User: The target is cysteine synthase A, and the binder is a 67-residue minibinder. All the structures and binding outcomes here are computed predictions, and none has been measured.
Target sequence: MKKPPARKSGNLGRHRWTGPEIWEDTDGQVDVFISGVGTGGTLTGVTRYIKGTKGKTDLITVAVEPTDSPVIAQALAGEEIKPGPHKIQGIGAGFIPGNLDLKLIDKVVGITNEEAISTARRLMEEEGILAGISSGAAVAAALKLQEDESFTNKNIVVILPSSGERYLSTALFADLFTEKELQQ
Starting binder sequence: MIPYAIIRVEKEGDKTKVYFYVRGRSERLAERLSRLVAEILKAGFPNAEIFNLDRESFKEAIRLLSQ
The starting design is the first incumbent. What happens to a mutant with two swaps, arginine in place of Ala5 and valine in place of Ala43?

Expert: This mutant is expected to be a much weaker binder, so the incumbent stays. Ala5 sits in the binder's first strand, where its backbone pairs with the backbone of the target's Val158. Ala43, in the first helix, only grazes the target's Arg122. With both swaps the model finds no placement it trusts, so there are no new contacts to read. A long, charged arginine probably suits the small alanine's place poorly, but the valine could contribute too.

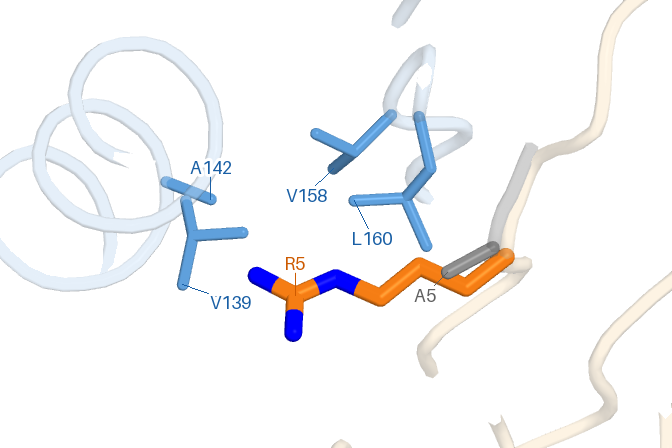
Arginine in place of Ala5, with the old side chain gray, the new one orange, and the target's Val139, Ala142, Val158 and Leu160 blue. Dashes in these pictures mark polar contacts in a single prediction; the text follows the consensus of the predictions, so the two can differ.

User: Next, glutamine in place of Leu41 and leucine in place of Phe58. How does that mutant compare?

Expert: It is predicted to strengthen binding by a wide margin, and both swaps carry forward into a new incumbent. Leu41, in the first helix, makes only slight contact with the target's Leu143, whereas Gln41 hydrogen-bonds to the target's Gln146. Position 58, in the second helix, stays at the fringe near the target's Asp25 with either residue. A polar side chain plausibly suits polar Gln146 better than leucine does, though the pair is tested together and the credit stays shared.

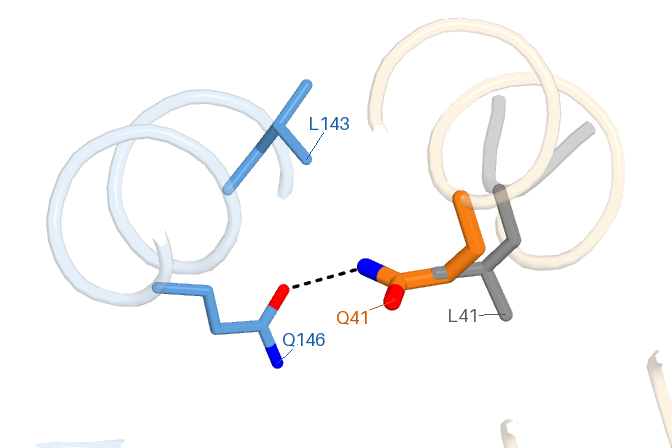
Glutamine in place of Leu41, near the target's Leu143 and Gln146.

User: What about glutamate in place of Leu29 and valine in place of Ile40?

Expert: This mutant is expected to be a stronger binder, and it becomes the incumbent with both swaps. Position 29, at the first helix, has no steady contact with the target before or after. Farther along that helix, Ile40 packs against the target's Thr119, Val139 and Leu143; Val40 keeps the last two. The binder's Leu36 now reaches Thr119 and Val139 as well. Valine is smaller but still nonpolar, which may be why the greasy contacts survive. Which swap brings the gain is unresolved.

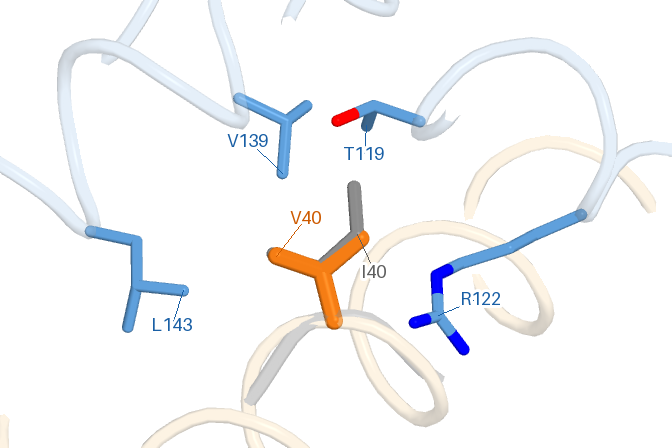
Valine in place of Ile40, near the target's Thr119, Arg122, Val139 and Leu143.

User: Now valine in place of Ile6 and phenylalanine in place of Val22?

Expert: That mutant is predicted to weaken binding, so the incumbent stays. Ile6, in the first strand, lies against the target's Asp25, Thr26 and Val157. Val6 still covers Thr26 and Val157 but loses Asp25, perhaps because it is smaller. On the second strand, Val22 grazes the target's Leu160, and Phe22 has no steady contact at all. The hydrogen bond from the binder's Gln41 to the target's Gln146 also disappears, so the loss can't be pinned on one swap.

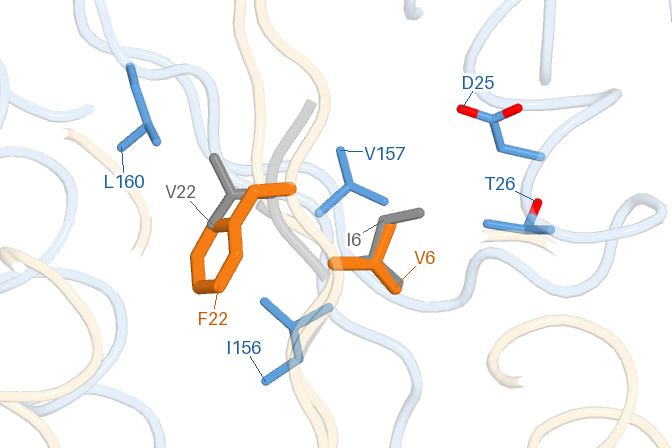
Valine in place of Ile6 and phenylalanine in place of Val22, near the target's Asp25, Thr26, Ile156, Val157 and Leu160.

User: How about lysine in place of Arg23 and valine in place of Ala30?

Expert: Predicted binding is about the same, and the incumbent stays. Arg23, in the second strand, forms salt bridges with the target's Glu21 and Asp25. Lys23 keeps only the one with Asp25. Position 30, in the first helix, has no steady contact either way. Keeping a positive charge beside Asp25 may be enough to hold binding level.

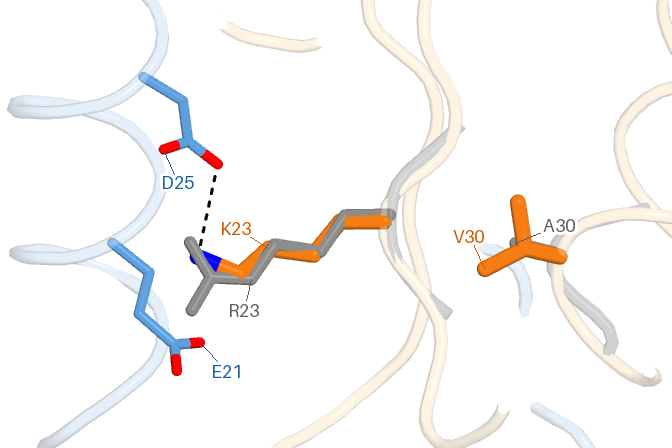
Lysine in place of Arg23 and valine in place of Ala30, with the target's Glu21 and Asp25.

User: And phenylalanine in place of Tyr4, with leucine in place of Val40?

Expert: This mutant is expected to bind about as strongly as the incumbent, which stays. Tyr4, in the first strand, hydrogen-bonds to the target's Asp25 and to the backbone of Glu21 and Ile22. Phe4 gives up all of these, yet still packs against Glu21, Ile22, Val157 and Ile159. In the helix, Leu40 keeps Val139, gains Thr119 and loses Leu143. The aromatic ring's packing may matter more at position 4 than its hydrogen bonds, unless Leu40 is making up for their loss.

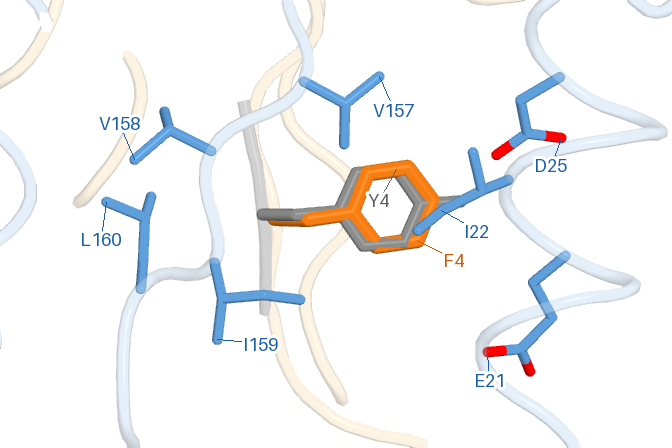
Phenylalanine in place of Tyr4, near the target's Glu21, Ile22, Asp25, Val157, Val158, Ile159 and Leu160.

User: What if asparagine goes in place of Ala5 and methionine in place of Ile6?

Expert: Binding is predicted to diminish greatly, and the incumbent stays. The whole binder shifts on the target. Asn5 loses the backbone pairing with the target's Val158 and makes only glancing contact there and with Ile159 and Leu160. Met6 lies on the target's Ile22 and Val157, no longer on Asp25 or Thr26. Asparagine is bulkier and more polar than alanine, which may disturb this stretch, but methionine is not cleared of blame.

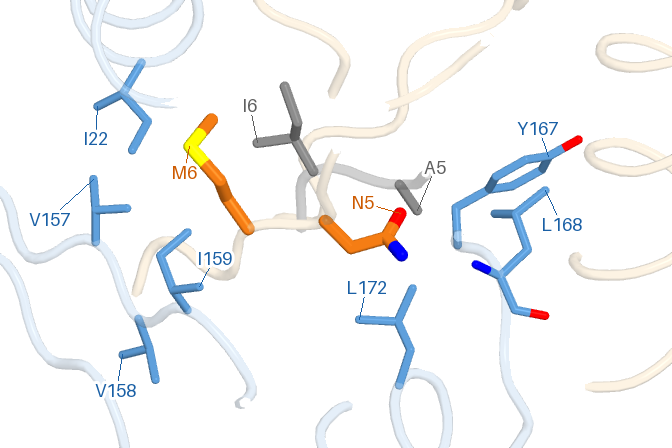
Methionine in place of Ile6 and asparagine in place of Ala5, with the old binder laid onto the new pose, near the target's Ile22, Val157, Val158, Ile159, Tyr167, Leu168 and Leu172.

User: Try alanine in place of Ile2 and tyrosine in place of Ile6.

Expert: That mutant is predicted to leave binding about level, so the incumbent stays. In the leading loop, Ala2 keeps its backbone hydrogen bond to the target's Thr18, and its packing moves from Thr42 to Ile159. Tyr6 leaves Asp25, Thr26 and Val157, and instead packs on and hydrogen-bonds to the target's Asn155. Tyrosine has a polar group to offer polar Asn155, which may offset the lost packing.

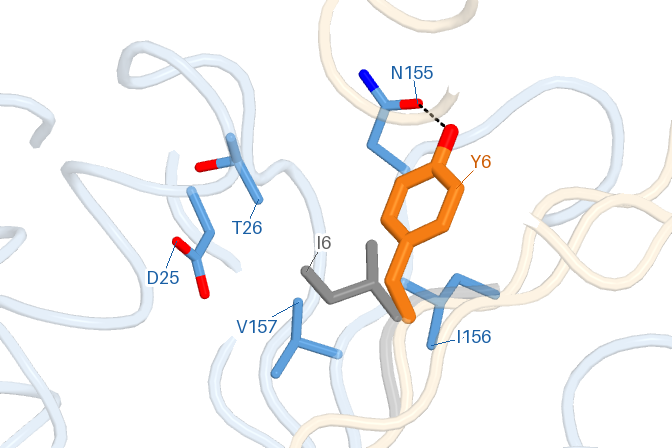
Tyrosine in place of Ile6, near the target's Asp25, Thr26, Asn155, Ile156 and Val157.

User: Aspartate in place of Arg35 and glutamate in place of Ser66?

Expert: No clear change in binding is predicted, and the incumbent stays. Arg35, in the first helix, has no steady contact in the incumbent, while Asp35 sits against the target's Glu127, another negative charge. In the second helix, Glu66 keeps Ser66's hydrogen bond to the target's Asn155 but comes near the acidic Asp31. Two such pairings would be expected to cost something, and the contacts don't show why they don't.

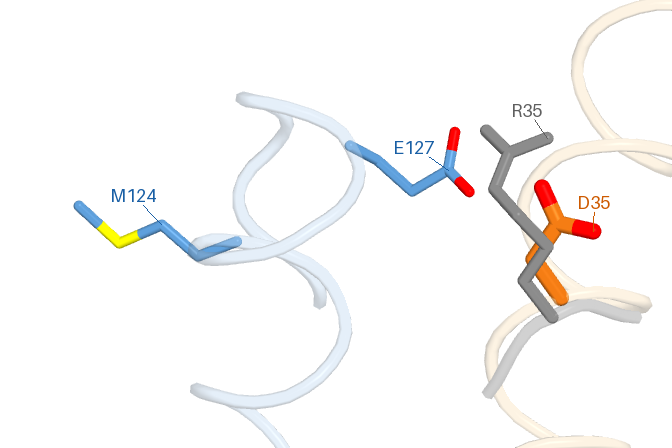
Aspartate in place of Arg35, near the target's Met124 and Glu127.

User: Then histidine in place of Arg32 and isoleucine in place of Leu33?

Expert: This one is expected to match the incumbent, which stays. Both positions lie in the first helix. Arg32 has a slight touch on the target's Leu123, and His32 loses it. Leu33 packs against the target's Leu160, which Ile33 only grazes. Little contact is at stake at position 32, and position 33 remains nonpolar, which may explain the small effect.

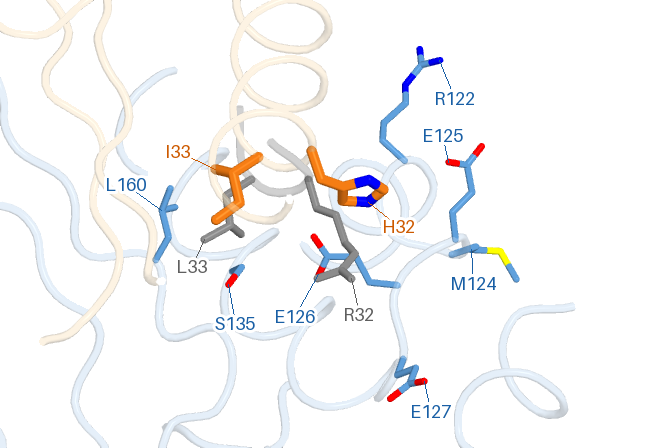
Histidine in place of Arg32 and isoleucine in place of Leu33, near the target's Arg122, Met124, Glu125, Glu126, Glu127, Ser135 and Leu160.

User: What does tyrosine in place of Arg23 do, together with threonine in place of Arg32?

Expert: Binding is again predicted to be about the same, and the incumbent stays. Tyr23 gives up both salt bridges, to the target's Glu21 and Asp25, and packs on the target's Arg14 instead. Thr32 settles against the target's Leu123. The binder's Tyr4 also loses its hydrogen bonds to the backbone of Glu21 and Ile22. These losses look costly, and the contacts don't fully explain the level result.

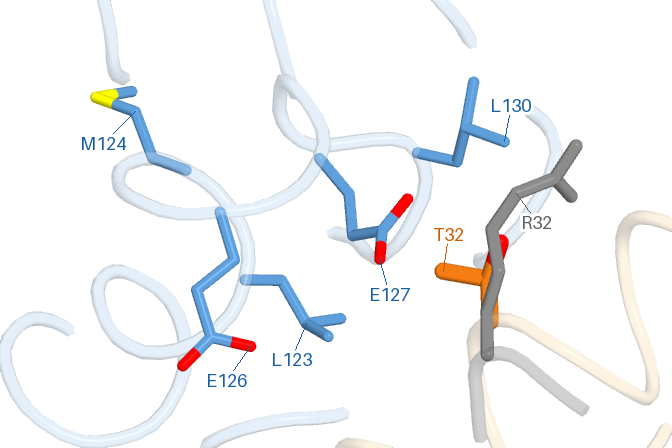
Threonine in place of Arg32, near the target's Leu123, Met124, Glu126, Glu127 and Leu130.

User: Consider tryptophan in place of Tyr4 and histidine in place of Ala5.

Expert: The mutant is expected to be a much weaker binder, and the incumbent stays. Trp4 still packs on the target's Ile22, Val157 and Ile159, but loses all of Tyr4's hydrogen bonds. His5 keeps the backbone pairing with Val158 and even adds a side-chain hydrogen bond to that residue's backbone. Meanwhile the neighboring Ile6 comes away from the target's Asp25 and Thr26. Two bulkier side chains in a row may crowd this strand, though neither is tested alone.

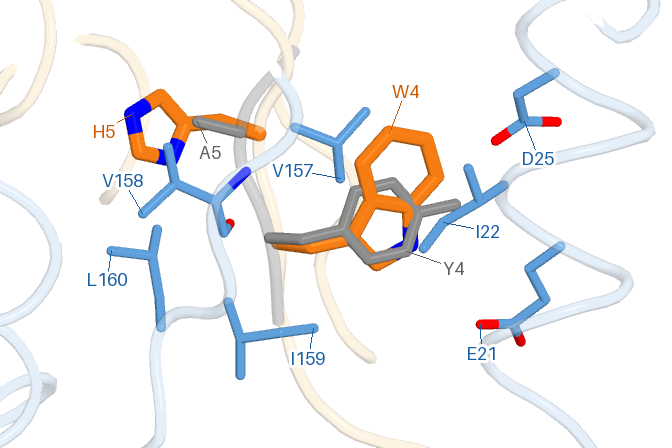
Tryptophan in place of Tyr4 and histidine in place of Ala5, near the target's Glu21, Ile22, Asp25, Val157, Val158, Ile159 and Leu160.

User: Leucine in place of Arg25, plus valine in place of Leu36?

Expert: This pair is predicted to weaken binding severely, so the incumbent stays. Arg25, in a loop, packs against the target's Ser162; Leu25 turns to the target's Leu130. In the first helix, Leu36 covers Thr119, Leu123 and Val139, while Val36 keeps only Leu123 and adds Arg122. The shorter valine probably fills less of that nonpolar surface, but the loss of Arg25 may matter as much.

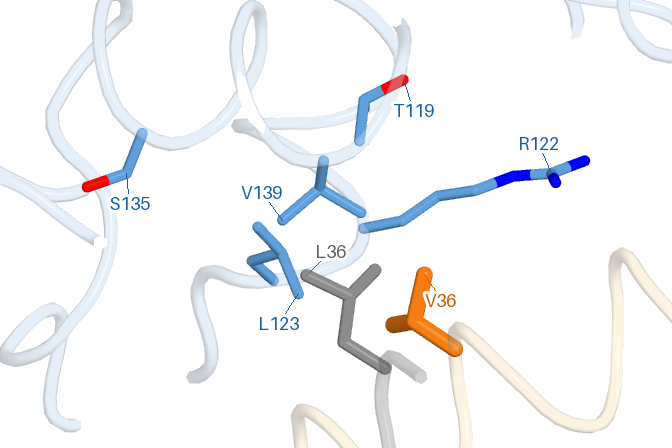
Valine in place of Leu36, near the target's Thr119, Arg122, Leu123, Ser135 and Val139.

User: Methionine in place of Ile2 and serine in place of Phe45?

Expert: Predicted binding holds level, and the incumbent stays. Met2 keeps the backbone hydrogen bond to the target's Thr18 and packs on Ile159 and Pro161 rather than Thr42. Ser45, in the loop after the first helix, loses Phe45's packing on the target's Gln146, but the binder's Val9 now covers that residue. That replacement contact may soften the loss.

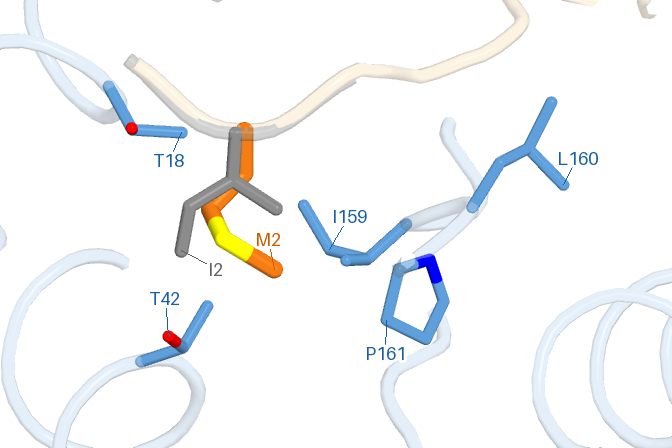
Methionine in place of Ile2, near the target's Thr18, Thr42, Ile159, Leu160 and Pro161.

User: What about proline in place of Met1 with lysine in place of Arg23?

Expert: It is predicted to boost binding, and both swaps join the incumbent. Met1 packs against the target's Glu21, which Pro1 only grazes. Lys23 again keeps the salt bridge with Asp25 and drops the one with Glu21. The same lysine gives no clear change when paired with valine at position 30, which hints at the proline without proving it. The contacts themselves don't account for the gain.

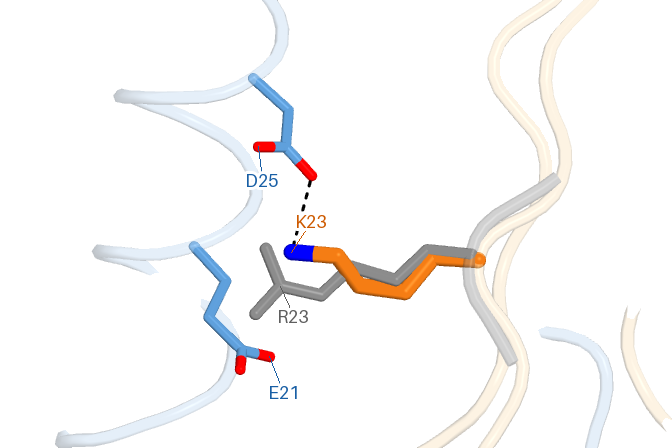
Lysine in place of Arg23, with the target's Glu21 and Asp25.

User: And leucine in place of Arg25 with asparagine in place of Arg55?

Expert: That mutant is expected to be a far weaker binder, and the incumbent stays. Leu25 trades a hydrogen bond with the target's Ser162 for packing on Leu130 and Leu160. In the second helix, Arg55 forms salt bridges with the target's Glu24 and Asp25, while uncharged Asn55 keeps only a hydrogen bond to Asp25. Losing a positive charge beside two acids is a likely part of the cost, with Leu25's share unknown.

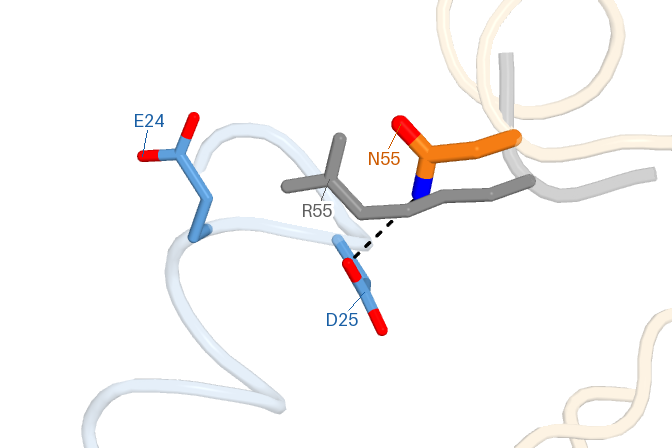
Asparagine in place of Arg55, with the target's Glu24 and Asp25.

User: Which design comes out best overall?

Expert: The incumbent with proline at position 1, lysine at 23, glutamate at 29, valine at 40, glutamine at 41 and leucine at 58. It is predicted to bind much more strongly than the starting design.
Final binder sequence: PIPYAIIRVEKEGDKTKVYFYVKGRSEREAERLSRLVAEVQKAGFPNAEIFNLDRESLKEAIRLLSQ

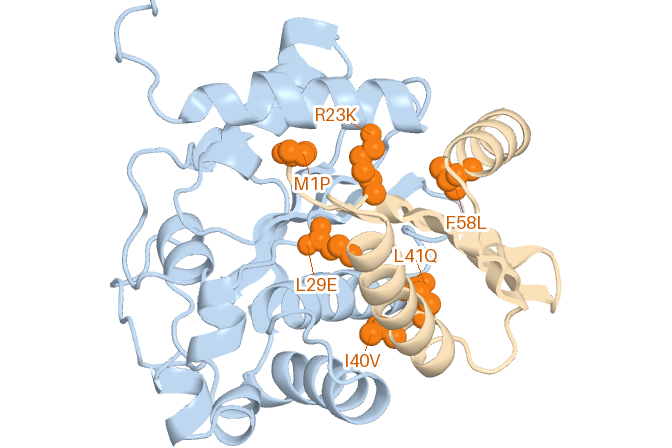
The whole final complex, with the target pale blue, the binder pale orange, and the side chains that differ from the start shown as orange spheres.

User: So what does this target want from a binder?

Expert: The predictions favor a first strand that pairs with the target's backbone from Asn153 to Leu160. Within it, position 5 should stay a small alanine: arginine, asparagine and histidine all come out much weaker, though always alongside another swap. Position 4 wants an aromatic ring. Phenylalanine holds level with tyrosine, while tryptophan appears only in a much weaker pair. Isoleucine serves well at position 6, where tyrosine is tolerated and valine and methionine occur only in weaker mutants.

Around the target's Glu24 and Asp25, positive side chains make sense, above all Arg55. Position 23 is more forgiving, since even tyrosine holds level there. Arg25 is worth keeping, because both mutants with leucine there are much weaker, though neither isolates it.

On the first helix, nonpolar side chains at positions 36 and 40 cover the target's Thr119 and Val139. Leucine looks preferable to valine at 36, while 40 accepts either. Glutamine at 41 suits the target's Gln146. Positions 2, 32, 33, 35 and 45 tolerate the changes tried, so they are gentler places to experiment. The main things to avoid are bulk at position 5 and the loss of positive charge beside the target's acids.